Researcher: The target is an RNA polymerase sigma-70 region 4 domain-containing protein from Bacillaceae.

Target sequence: MTALEMLVKQTEYEVKTLDMILRLKRERKSLEDIAKEVGVSTTEVRIARPKGLERAKERLERYKRGLN

Starting nanobody, numbered sequentially along the chain: QVQLVESGGGSVQAGGSLRLSCAASGNTDDIFAMGWFRQAPGKEREGVAALVVGSDYTYYADSVKGRFTVSLDNAKNTVYLQMNSLKPEDTALYYCAARTWFFLRGILSESSVNYWGQGTQVTVSA

Here is the predicted structure of the unmutated complex.
């Protein structure tokens, strides 16, 4: 697996995780419940923001373009 | 991509102070966290200090807590390491590091670093 392919996989996981956190926040679940369900720290739940998800998606698309 | 350029290294006597700077350029919006690592002769590279960009969260190795302060000038995309009460044991090559990855686990571990600077030497004489 190339370094770029590894970055793509890691960033896909990051996007998925941020999306799940933000969805559960919109459902008004507590930080503790979200952290438990997603498998992250309560601090990570707290700092997750829609802008952070959008930046991760943009980064993912750049990495994918590099694979061509 | 992201480029990191360190400056501020040098020689100082024990008890002295130095301030390291690291300017980031390129895709700097990608940066989630910035920090400093160091490698002394014959030792493994270790995390020294880190901060999460846009937040109050800072992290320090126990060996430097209370003596070193990491800070960020957002307008200049420049992270600083203020090193006070320097000891000979602080002698090392200091590297600026940037992490794009959102997660906090291993924030002082080199395995999570996406971009490295070239390093700047700090020498503390007895």
């Amino acid at each position: 697996m190339t370094a770029l392919e590894m970055l793509v996989k890691q960033t896909e996981y990051e996007v998925k995780t941020l999306d799940m956190i933000l969805r559960l926040k919109r459902e008004r679940k507590s930080l503790e419940d979200i952290a438990k369900e997603v498998g992250v720290s309560t601090t990570e739940v707290r700092i997750a923001r829609p802008k952070g998800l959008e930046r991760a998606k943009e980064r993912l698309e750049r990495y994918k373009r590099g694979l061509n | 991509q992201v480029q990191l350029v360190e400056s501020g290294g040098g020689s100082v006597q024990a008890g002295g102070s130095l301030r390291l700077s690291c300017a980031a350029s390129g895709n700097t919006d990608d940066i989630f966290a910035m920090g400093w690592f160091r490698q002394a002769p014959g030792k493994e590279r270790e995390g020294v200090a880190a901060l999460v960009v846009g937040s109050d969260y800072t992290y320090y190795a126990d060996s430097v807590k209370g003596r070193f302060t990491v800070s960020l000038d957002n307008a200049k995309n420049t992270v600083y390491l203020q090193m006070n009460s320097l000891k000979p044991e602080d002698t090392a090559l200091y590297y600026c590091a940037a992490r794009t990855w959102f997660f906090l686990r291993g924030i002082l571990s080199e395995s999570s670093v996406n971009y490295w600077g070239q390093g700047t030497q700090v020498t503390v004489s007895a």

Modeller: All structures and binding changes here are computed predictions, not laboratory measurements.

Researcher: What does arginine in place of the binder's Asn114, in CDR3, do?

Modeller: Predicted binding is stronger, and this variant becomes the template for further substitutions. Asparagine only grazes the target's Leu7, whereas arginine rests against it and hydrogen-bonds to target Asn68, probably thanks to its longer reach. Elsewhere, binder Asp29 gains packing and a salt bridge with target Arg55.

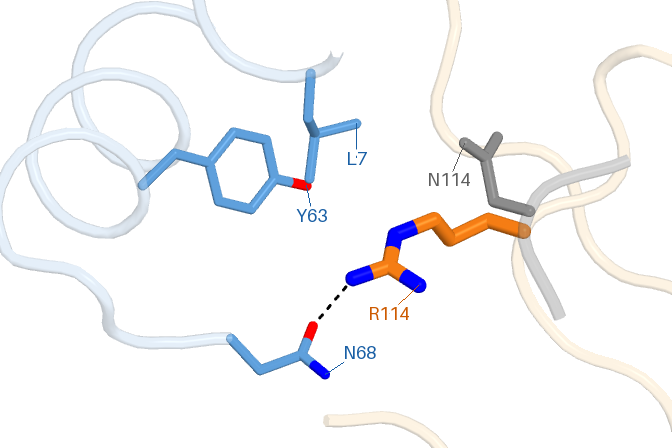
Arginine (orange) in place of binder Asn114 (gray), with target Leu7, Tyr63 and Asn68 in blue. Here and below, any dashes link polar atoms that lie close in one sampled model; the text follows the consensus of the predictions, so the two can differ.

Researcher: And glutamine in place of Asp30, in CDR1?

Modeller: Predicted binding is much weaker, so Asp30 stays. The aspartate lies against target Arg59 and forms a salt bridge with target Arg62. The variant cannot be placed reliably, but losing a negative charge beside these arginines is a plausible cause.

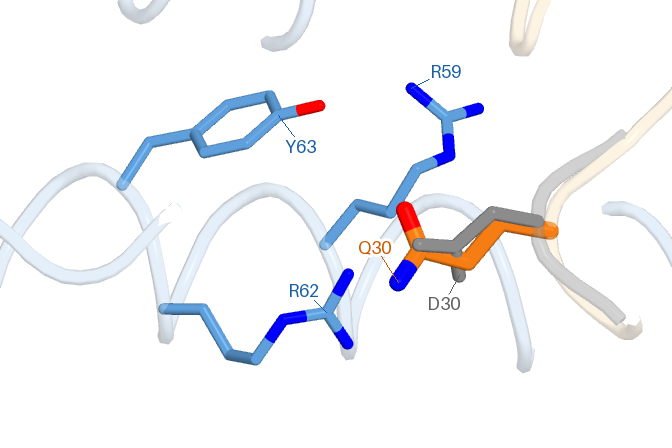
Glutamine in place of Asp30, overlaid on the template's pose, with target Arg59, Arg62 and Tyr63.

Researcher: What about glutamine in place of the template's Arg114?

Modeller: That weakens predicted binding, and arginine is kept. Glutamine gives up the contacts with target Leu7 and Asn68 and merely brushes Tyr63. Binder Asp29 trades its packing against target Arg55 for a backbone hydrogen bond, and binder Asp30 no longer rests on target Arg59.

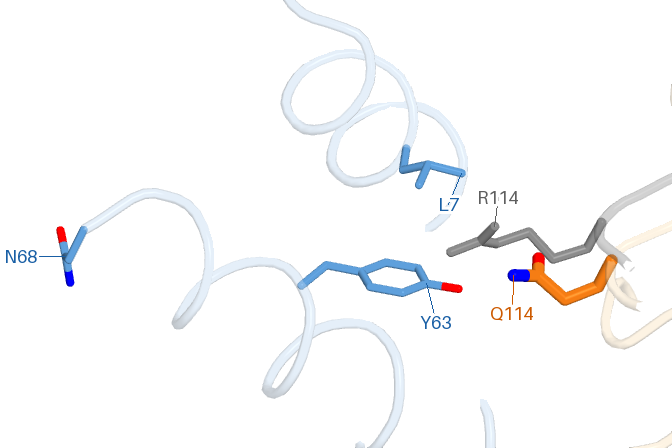
Glutamine in place of Arg114, with target Leu7, Tyr63 and Asn68.

Researcher: How does isoleucine in place of Trp101, in CDR3, fare?

Modeller: It gives stronger predicted binding and joins Arg114 in the template. Tryptophan lies against target Glu14; isoleucine keeps that contact and adds Gln10. A compact, branched side chain may fit this helix surface better than a broad ring.

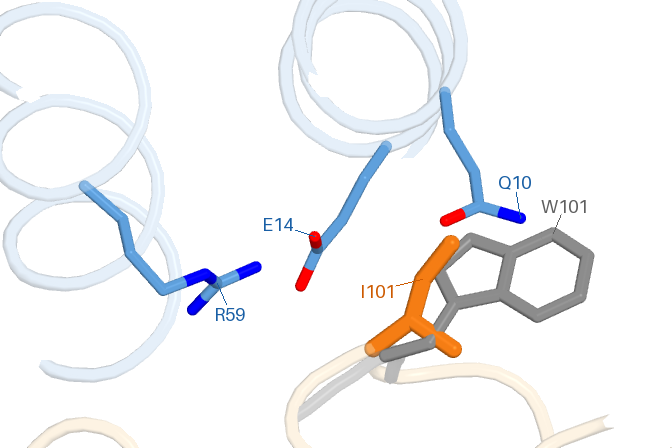
Isoleucine in place of Trp101, with target Gln10, Glu14 and Arg59.

Researcher: What happens with arginine in place of Phe103, in the same loop?

Modeller: Predicted binding becomes far weaker, and the template is unchanged. The phenylalanine covers Tyr13, Glu14 and Thr17 on a target helix. The variant has no dependable pose, so I can only infer that a charge near Glu14 cannot replace the ring's packing.

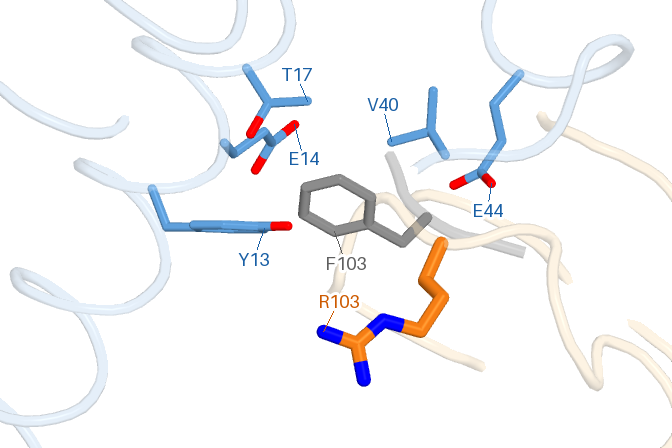
Arginine in place of Phe103, with target Tyr13, Glu14, Thr17, Val40 and Glu44.

Researcher: And valine in place of Thr100, also in CDR3?

Modeller: Predicted binding is about the same, so threonine remains. These similarly sized residues both sit against target Arg59. Valine adds a backbone hydrogen bond to it, while binder Ile101 loses its packing with target Glu14. The threonine hydroxyl appears dispensable.

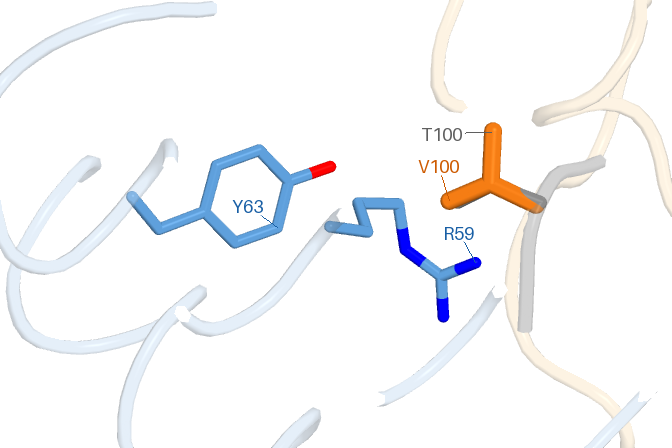
Valine in place of Thr100, with target Arg59 and Tyr63.

Researcher: What comes of arginine in place of CDR3's Phe102?

Modeller: Much weaker predicted binding, so Phe102 is retained. It nestles among target Glu14, Leu18, Ile21 and Glu44, with a backbone hydrogen bond to Glu14. The variant's placement is uncertain, but a charged group probably suits this partly hydrophobic site poorly, despite the glutamates.

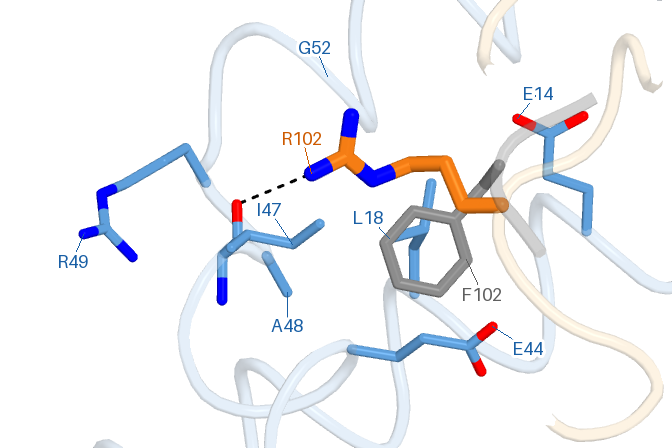
Arginine in place of Phe102, with target residues including Glu14, Leu18, Glu44 and Ile47.

Researcher: And methionine in place of that same Phe102?

Modeller: Here too predicted binding is far weaker, and phenylalanine stays. No trustworthy pose emerges to show new contacts. Since methionine is nonpolar, charge alone cannot explain both results; the site seems to need the ring's bulk and rigid, flat shape.

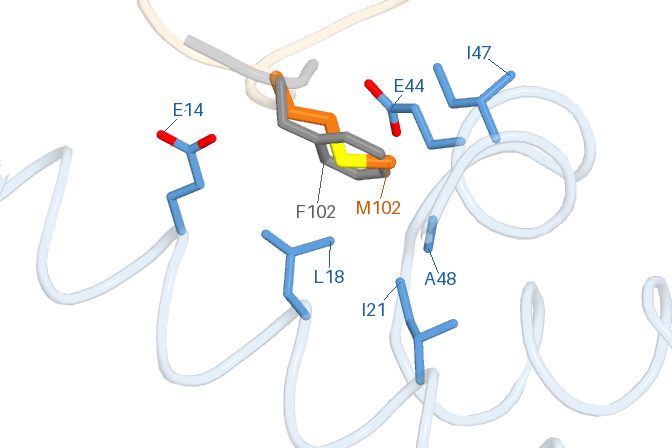
Methionine in place of Phe102, with target residues including Glu14, Leu18, Ile21 and Glu44.

Researcher: What about proline in place of the binder's Phe103?

Modeller: The variant is predicted to bind much more weakly and is set aside. Its position on the target is unresolved. Proline may distort the loop, but like arginine it also removes the ring from target Tyr13, Glu14 and Thr17, which could explain both outcomes.

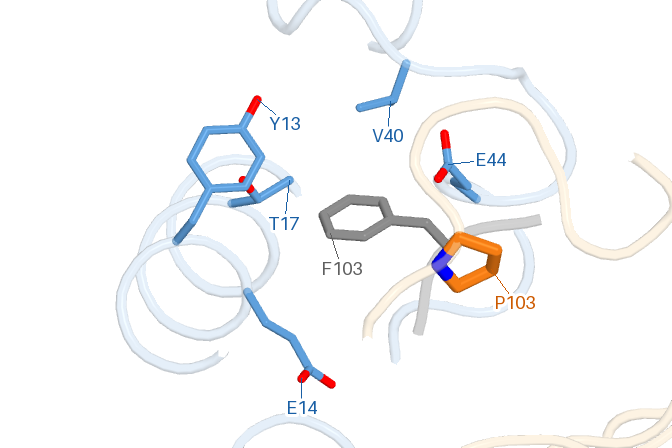
Proline in place of Phe103, with target Tyr13, Glu14, Thr17, Val40 and Glu44.

Researcher: Back in CDR1, what does asparagine in place of Asp30 do?

Modeller: It makes predicted binding far weaker, so the template keeps aspartate. There is no reliable pose to inspect. However, asparagine nearly matches aspartate's shape while lacking its charge, which suggests that the salt bridge to target Arg62 matters.

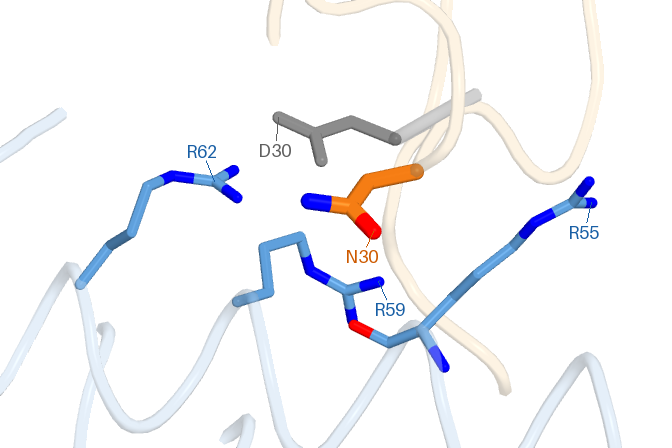
Asparagine in place of Asp30, overlaid on the template's pose, with target Arg55, Arg59 and Arg62.

Researcher: And glutamine in place of Asp30, now that the template carries Ile101?

Modeller: Predicted binding is again much weaker, and Asp30 stays. The variant still finds no convincing placement. Ile101 apparently cannot compensate for removing the carboxylate beside target Arg59 and Arg62.

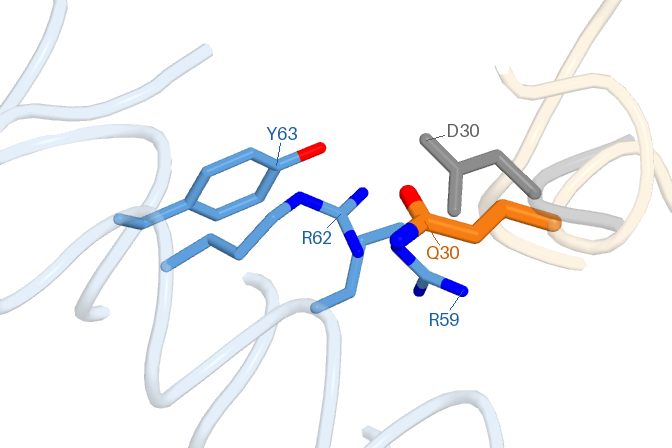
Glutamine in place of Asp30, overlaid on the template's pose, with target Arg59, Arg62 and Tyr63.

Researcher: Next door in CDR1, how does glycine in place of Asp29 fare?

Modeller: Predicted binding hardly changes, and the template stands. Aspartate leans on target Arg55 and forms a salt bridge with it, while glycine makes only faint contact. That bridge seems to contribute little overall, though the contacts do not show why.

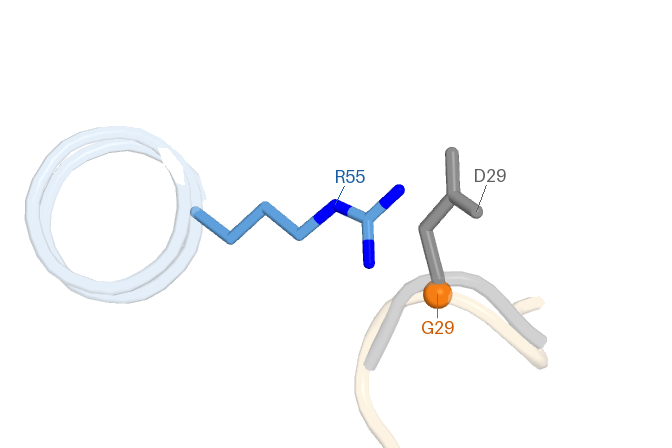
Glycine in place of Asp29, with target Arg55.

Researcher: What happens with aspartate in place of the binder's Arg114?

Modeller: Far weaker binding is predicted, so arginine remains. Aspartate loses target Leu7 and Asn68 and finds no lasting partner. Binder Gln1 also loses its backbone hydrogen bond with Asn68, and binder Ile101 its packing against target Glu14. Asparagine, glutamine and aspartate all trail arginine, suggesting that length and positive charge may both help here.

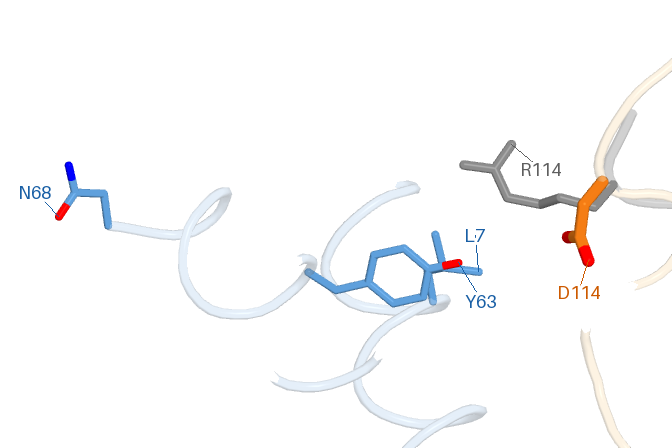
Aspartate in place of Arg114, with target Leu7, Tyr63 and Asn68.

Researcher: And glutamate in place of the binder's Asp29?

Modeller: This leaves predicted binding essentially level, and it is not carried forward. Glutamate still lies against target Arg55 but forms no salt bridge. As with glycine, losing that bridge appears to cost little.

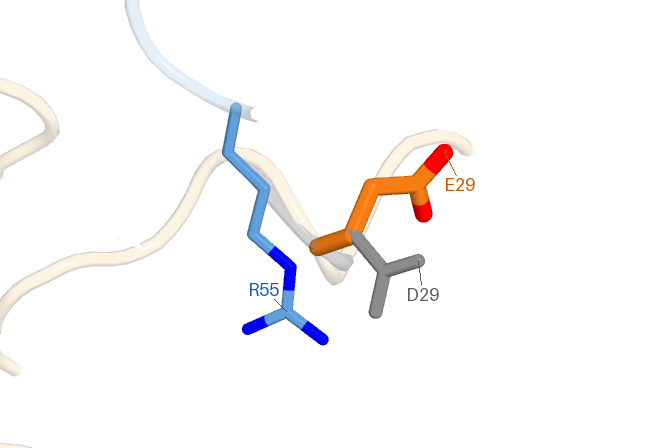
Glutamate in place of Asp29, with target Arg55.

Researcher: What about isoleucine in place of Thr100, in CDR3?

Modeller: Predicted binding is much weaker, and threonine is kept. Isoleucine still contacts target Arg59, but binder Asp29 loses its salt bridge to target Arg55, and binder Arg114 its hydrogen bond to target Asn68. Since valine is tolerated, the extra bulk may be shifting the binder.

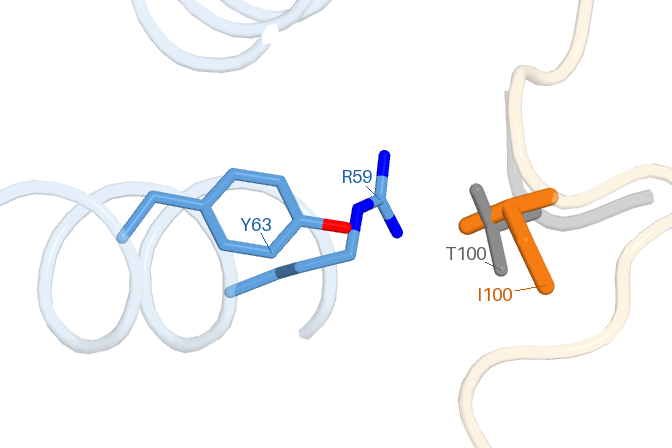
Isoleucine in place of Thr100, with target Arg59 and Tyr63.

Researcher: In CDR2, what does valine in place of Tyr57 do?

Modeller: It strengthens predicted binding, making this variant the template. Tyrosine rests against target Thr43 and Ile47 and hydrogen-bonds to Arg46, whereas valine retains only the Thr43 contact. These losses do not explain the gain, though a smaller side chain might let the loop settle more easily.

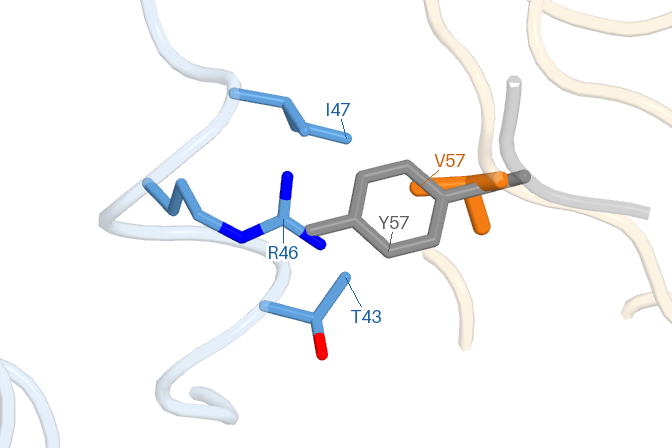
Valine in place of Tyr57, with target Thr43, Arg46 and Ile47.

Researcher: Which design is best overall?

Modeller: The one with valine in place of Tyr57, isoleucine in place of Trp101 and arginine in place of Asn114. Its predicted binding is far stronger than the starting nanobody's, and its interface is modelled with confidence.

Final sequence: QVQLVESGGGSVQAGGSLRLSCAASGNTDDIFAMGWFRQAPGKEREGVAALVVGSDVTYYADSVKGRFTVSLDNAKNTVYLQMNSLKPEDTALYYCAARTIFFLRGILSESSVRYWGQGTQVTVSA

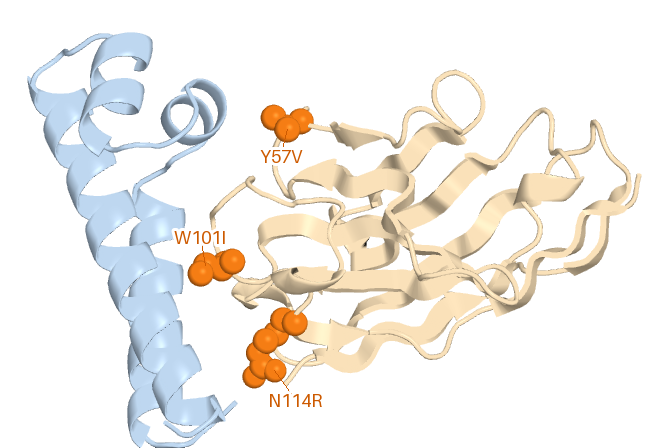
The whole final complex, with the target pale blue, the binder pale orange and its substituted side chains Val57, Ile101 and Arg114 as orange spheres.

Researcher: So what does this target want from a binder?

Modeller: The predictions favor a hydrophobic CDR3 core with phenylalanine at 102 and 103. In the final design, Phe102 sits among target Glu14, Leu18, Ile21, Glu44, Ile47 and Ala48, and Phe103 covers target Tyr13, Glu14 and Thr17. Binder Leu104 meets target Thr43 and Glu44, and binder Phe32 meets target Ile47, though no variant tests either.

Around that core, they favor aspartate at binder position 30, facing target Arg59 and Arg62, and arginine at 114, reaching target Leu7 and Asn68. Compact, branched side chains do better than the original aromatics at 57 and 101. Position 100 accepts threonine or valine, and 29 tolerates glycine or glutamate.

They argue against neutral amides at 30, replacing either CDR3 phenylalanine ring at 102 or 103, enlarging 100 to isoleucine, and shorter side chains at 114, especially an acidic one.